User: The target is a bacterial BrnT family toxin: MLFDWDEEKAKSNQAKHNVSFDEASSVFDDPLFLTFADPEHSLQERRFIIMGESAQGRLLVVAYTDRAETTRLISARLATRKERKAYESDL
The starting nanobody, numbered sequentially along its chain, is: EVQLVESGGGVVQPGGSLRLSCAASGFTLSDYPMYWYRQAAGIERELIAYISQNGYTAYVDSVKGRFTISRDNSENTMYLQMNSLRAEDTGLYYCARADFSWDKETGEVVRSFHWGQGTLVTVSS

Advisor: All structures and binding outcomes here are computational estimates, and none has been measured.

User: After editing the nanobody's Tyr50 to Leu, does binding go down?

Advisor: No, it is predicted to go up. In CDR2, Tyr50 lies against the target's Leu32 and Leu91. Leucine keeps only the Leu91 contact, while the binder's Arg111 gains a hydrogen bond to the backbone of target Glu88. A smaller hydrophobic side chain may fit more comfortably here. This candidate becomes the parent, the design that further edits build on.

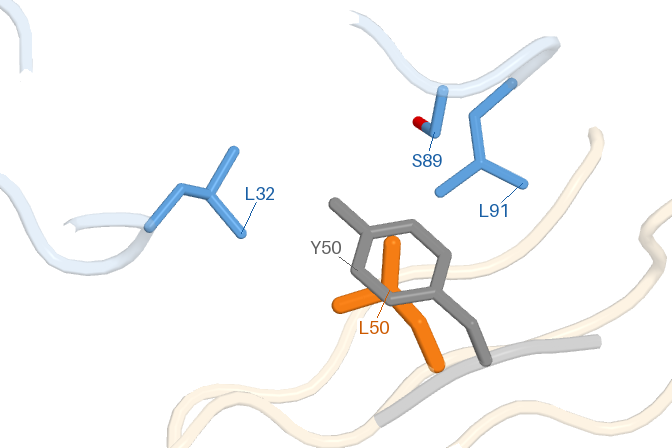
Tyr50 to Leu near target Leu32 and Leu91, with the old side chain gray, the new one orange and target residues blue. Each close-up shows one of several predicted models, with close polar atoms joined by dashes; the text counts only contacts that most of the models share.

User: Do Gln53 to Met and Ala58 to Gly together improve or worsen binding?

Advisor: They greatly worsen predicted binding. Gln53, in CDR2, touches target Leu34 and hydrogen-bonds to the backbone of target Thr35. Methionine loses both and meets target Phe33 instead, while position 58 only grazes target Leu91 either way. Arg111 also loses its new bond. The missing glutamine amide is a plausible cause, though the edits are not separated.

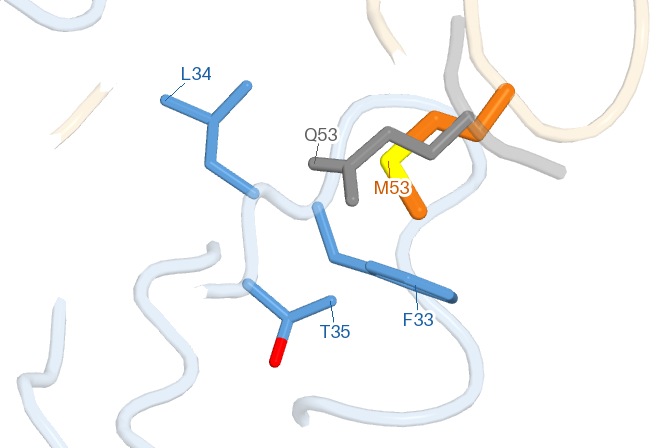
Gln53 to Met beside target Phe33, Leu34 and Thr35.

User: Is the Phe100 to Tyr candidate a poorer binder than the parent?

Advisor: Yes, it is predicted to be poorer. Either ring at this CDR3 position rests on target Leu34 and Phe36, but Arg111's bond to target Glu88 disappears. The added hydroxyl may be unwelcome on this hydrophobic patch.

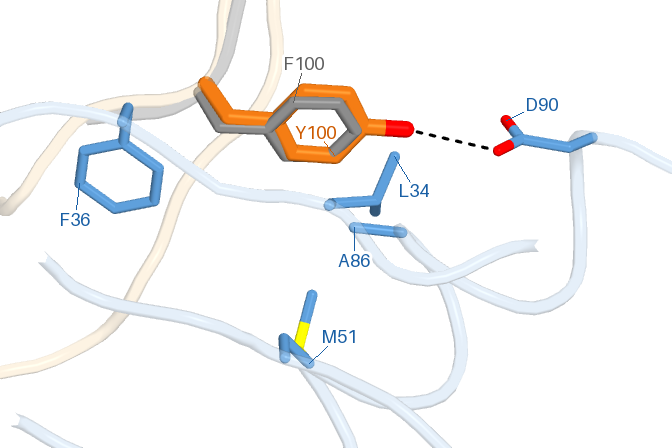
Phe100 to Tyr among target Leu34, Phe36 and Ala86.

User: Is Gln53 to Phe with Trp102 to Tyr bad news for binding?

Advisor: Yes, predicted binding suffers. Phe53 leans on target Phe33 and Thr35 but cannot make glutamine's hydrogen bond. In CDR3, Tyr102 keeps tryptophan's contact with target Ile49 but not its hydrogen bond to target Asp38. The binder's Ser52 also loses its bond to the backbone of target Pro31. Either edit could be responsible.

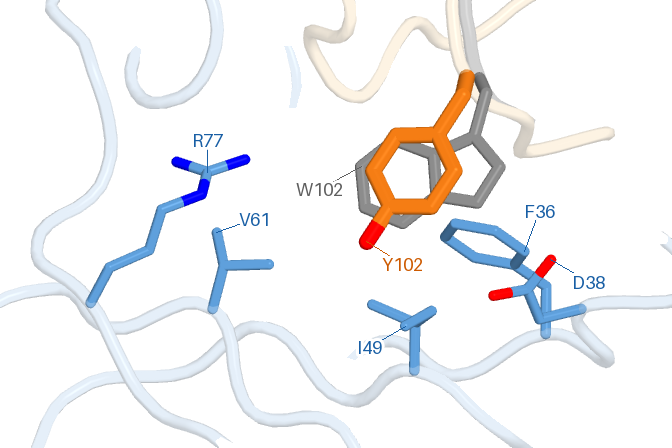
Trp102 to Tyr near target Phe36, Asp38 and Ile49.

User: What is the expected outcome of Trp102 to Leu relative to the parent?

Advisor: Binding is likely improved. Leucine gives up the bond to target Asp38, keeps target Ile49 and adds target Phe36, while the binder's Val109 reaches target Val61. Snug hydrophobic packing on these strands seems to matter more than the lost bond. This candidate is the new parent.

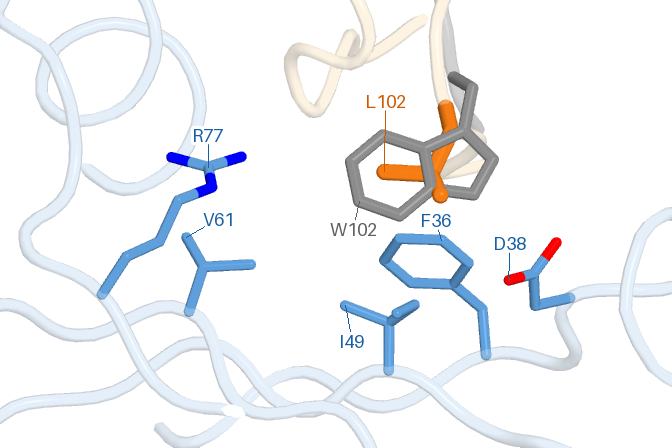
Trp102 to Leu near target Phe36, Asp38 and Ile49.

User: After Gln53 to Asn, does binding go down?

Advisor: Yes, it is predicted to fall sharply. Asparagine keeps the amide but is a carbon shorter, apparently too short to reach the backbone of target Thr35. It leaves target Leu34 and only brushes target Phe33. Its binder neighbours Ser52 and Asn54 also lose their respective holds on target Pro31 and Phe33.

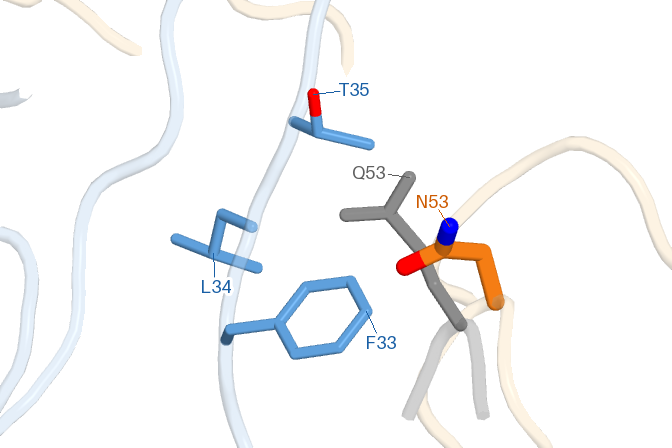
Gln53 to Asn beside target Phe33, Leu34 and Thr35.

User: Does Ser101 to Gly improve or worsen binding?

Advisor: Neither; the prediction looks neutral. This CDR3 residue only skims target Phe36 in either form, so its side chain probably contributes little. The parent keeps serine.

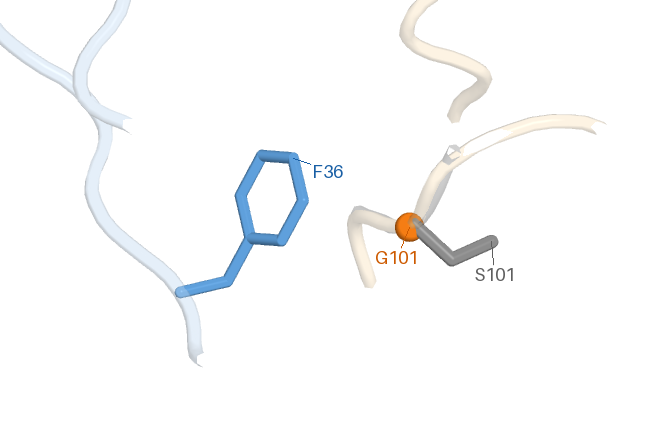
Ser101 to Gly near target Phe36.

User: Is the Phe113 to Tyr candidate a poorer binder than the parent?

Advisor: No, it is modelled as roughly equivalent. Neither ring at this CDR3 position makes lasting contact with the target, which may be why the hydroxyl hardly matters. The edit is not kept.

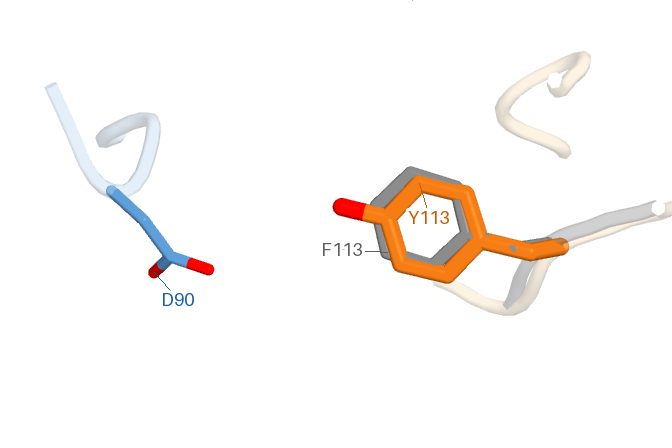
Phe113 to Tyr, shown with target Asp90.

User: Is Tyr56 to Lys bad news for binding?

Advisor: Yes, computed binding suffers. This CDR2 tyrosine covers target Pro31 and Leu32, whereas lysine retains only Pro31. Arg111 also trades its bond to target Glu88 for one to target Ser89. A broad ring probably suits this nonpolar loop better than a flexible, charged chain.

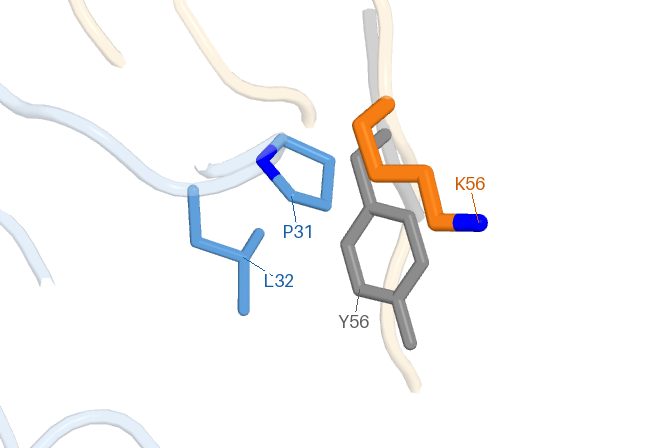
Tyr56 to Lys beside target Pro31 and Leu32.

User: What is expected from Ser52 to Asn together with Val109 to Ile?

Advisor: Binding is likely impaired. In CDR2, Asn52 preserves the bond to target Pro31 but loses serine's contact with target Leu32. In CDR3, Ile109 matches valine's contacts with target Phe36, Met51, Val61 and Glu83. Elsewhere, Tyr56 slips off target Pro31 and Arg111 loses a bond to the backbone of target Ala86. Both edits add bulk, and either may crowd its site.

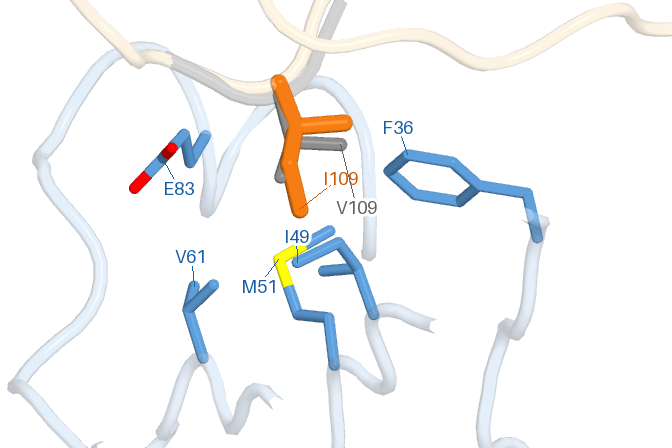
Val109 to Ile among target Phe36, Met51, Val61 and Glu83.

User: After Ala58 to Lys and Phe113 to Asp, does binding go down?

Advisor: No, it is predicted to rise. Where alanine in CDR2 makes no stable contact, lysine stretches along target Leu32 and Leu91 and hydrogen-bonds to the latter's backbone. Position 113 stays off the interface. The binder's Phe100 gains target Ala86, and Arg111 loses its bond to target Glu88, which therefore seems dispensable. The contacts point toward lysine, although this pairing cannot assign credit. Both edits enter the parent.

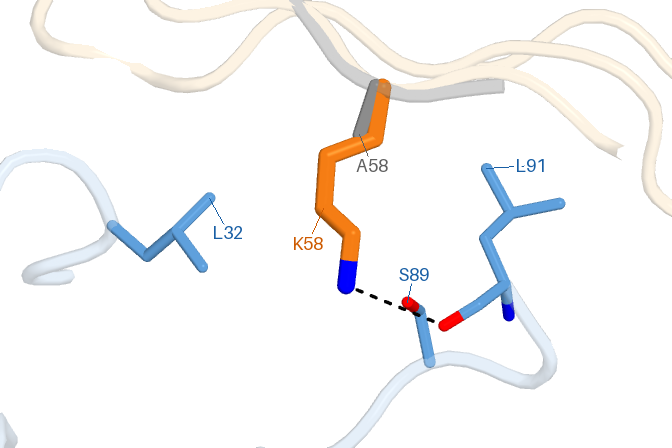
Ala58 to Lys near target Leu32, Ser89 and Leu91.

User: Does Lys58 to Gly improve or worsen binding?

Advisor: It worsens predicted binding. Glycine loses target Leu32 and the hydrogen bond, and scarcely reaches target Leu91. Since the binder's Asp113 is still present, this suggests that lysine contributes in its own right, with its hydrocarbon stem against the leucines and its amine donating the bond.

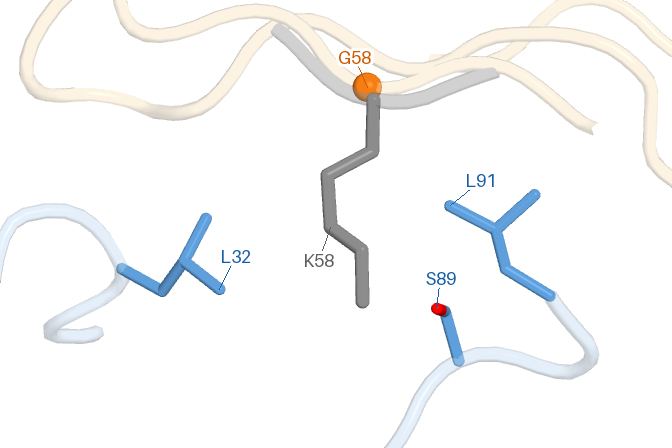
Lys58 to Gly near target Leu32, Ser89 and Leu91.

User: Is the candidate with Ser52 to Tyr and Arg111 to Ser a poorer binder than the parent?

Advisor: Yes, it is predicted to be far poorer. In the parent, Ser52 engages target Pro31 and Leu32, and Arg111 in CDR3 rests on target Ala86. The candidate cannot be placed reliably on the target, so its contacts are unknown. Tyrosine may be too large for serine's niche, but losing arginine could also matter.

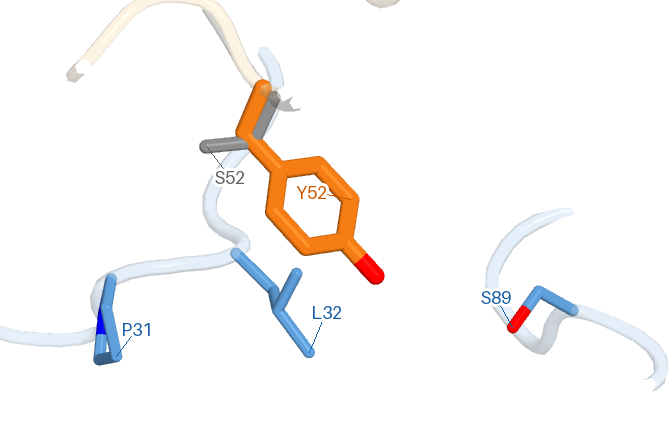
Ser52 to Tyr, laid onto the parent's pose, near target Pro31 and Leu32.

User: Is Gln53 to Tyr bad news for binding?

Advisor: Yes, modelled binding suffers badly. Tyrosine settles on target Phe33, abandoning target Leu34 and the Thr35 backbone. The binder's Asn54 loses its own contact with that phenylalanine, and Lys58 loses its bond to target Leu91. Glutamine's reach and amide together may hold CDR2 in place.

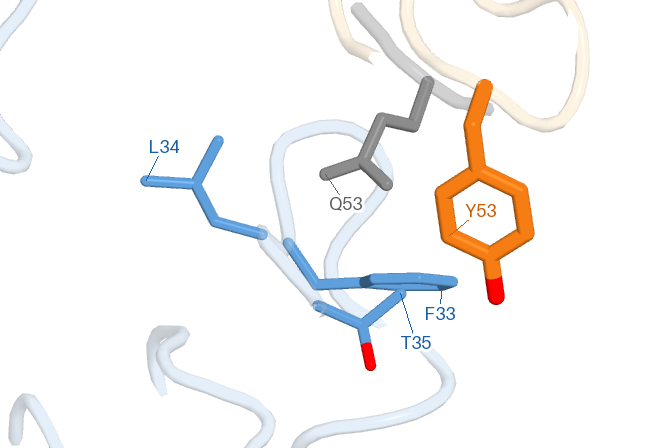
Gln53 to Tyr beside target Phe33, Leu34 and Thr35.

User: What is the expected outcome of Val109 to Tyr relative to the parent?

Advisor: Binding is likely much impaired. Tyrosine keeps target Phe36, Met51 and Val61 and adds target Ile49, while retaining only the backbone bond to target Glu83. However, the nanobody shifts, and Gln53 comes away from target Leu34 and Thr35. The ring seems too big to fit without disturbing CDR2.

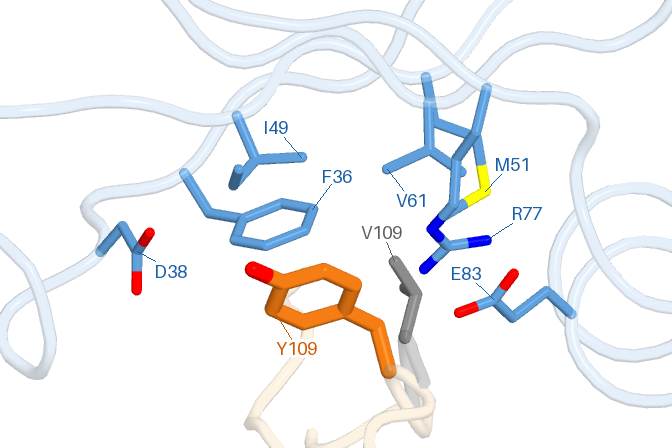
Val109 to Tyr among target Phe36, Ile49, Met51, Val61 and Glu83.

User: After Leu50 to Tyr, does binding go down?

Advisor: Yes, it is predicted to drop. Leucine sits against target Leu91, whereas the restored tyrosine only grazes it and target Leu32. The binder's Glu108 also loses packing against target Thr80. This agrees with the earlier preference for leucine.

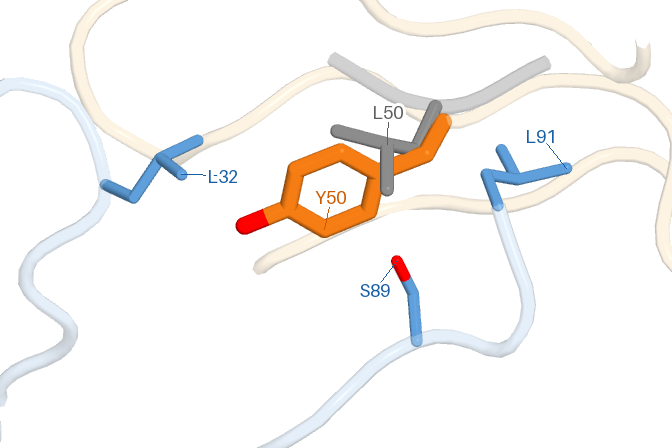
Leu50 to Tyr near target Leu32, Ser89 and Leu91.

User: Does Phe100 to Trp improve or worsen binding?

Advisor: It greatly worsens computed binding. Tryptophan retains target Leu34, Phe36 and Ala86 and adds target Met51, though Glu108 loses packing against target Thr80. The contacts do not explain so large a drop. Together with the tyrosine result, it suggests a site sized for phenylalanine.

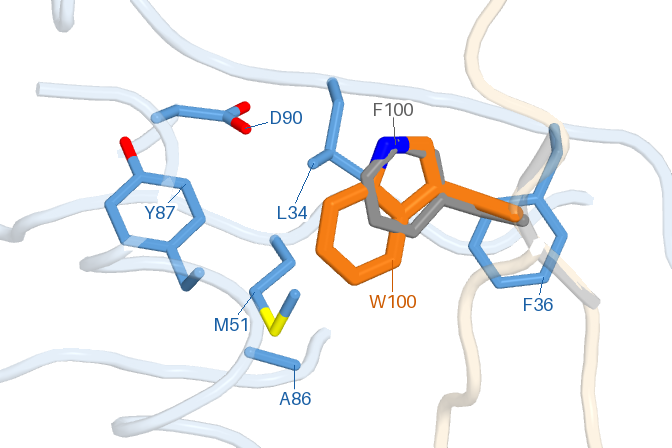
Phe100 to Trp among target Leu34, Phe36, Met51 and Ala86.

User: Is the candidate with Leu50 to Tyr and Ser101 to Leu a poorer binder than the parent?

Advisor: Yes, it is predicted to be much poorer. Tyr50 still meets target Leu91, and Leu101, like serine, hardly reaches target Phe36. But Ser52 lets go of target Pro31 and Leu32, and Lys58 loses its bond to target Leu91. The drop exceeds that for Tyr50 alone, so Leu101 may add a cost, perhaps through loop shape.

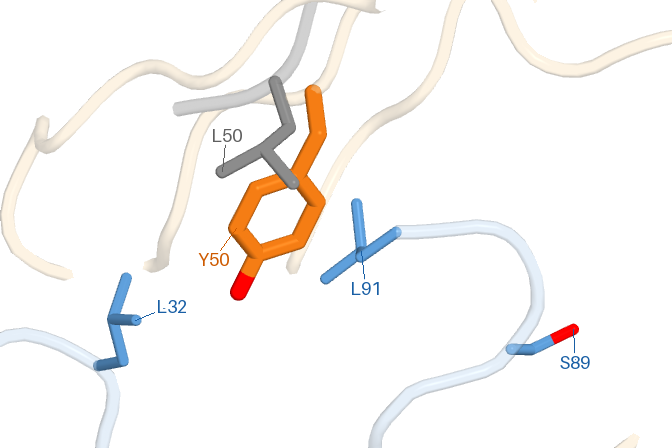
Leu50 to Tyr in the paired candidate, near target Leu32, Ser89 and Leu91.

User: Which candidate is best overall, and what does this target want from a binder?

Advisor: The best carries Tyr50 to Leu, Ala58 to Lys, Trp102 to Leu and Phe113 to Asp. It has a confidently modelled interface and is predicted to bind far better than the start.
Its sequence is: EVQLVESGGGVVQPGGSLRLSCAASGFTLSDYPMYWYRQAAGIERELIALISQNGYTKYVDSVKGRFTISRDNSENTMYLQMNSLRAEDTGLYYCARADFSLDKETGEVVRSDHWGQGTLVTVSS

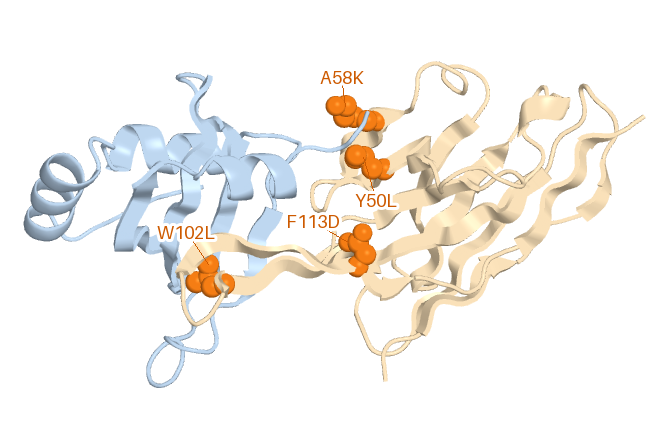
The whole final complex, with the target pale blue, the binder pale orange and side chains that differ from the start as orange spheres.

In CDR2, the predictions favor hydrogen bonds to the target's backbone, supported by nonpolar packing. That means a small serine at 52 for target Pro31, glutamine at 53 for target Thr35, and a long lysine at 58 for target Leu91. Leucine at 50 also meets target Leu91, and tyrosine at 56 covers target Pro31 and Leu32.

In CDR3, they favor closely fitted hydrophobic side chains on the strands around target Phe36: phenylalanine at 100, leucine at 102 and valine at 109. The binder's Gly107 and Glu108 add hydrogen bonds to target Arg77 and Thr80, though neither is varied here. Position 113 appears tolerant, and 101 accepts glycine.

The predictions argue against shortening or replacing the amide side chain at 53, putting lysine at 56 or glycine at 58, and adding bulk at 50, 100, 109 and possibly 52 and 101. A larger side chain can touch more of this target and still be predicted to bind less well.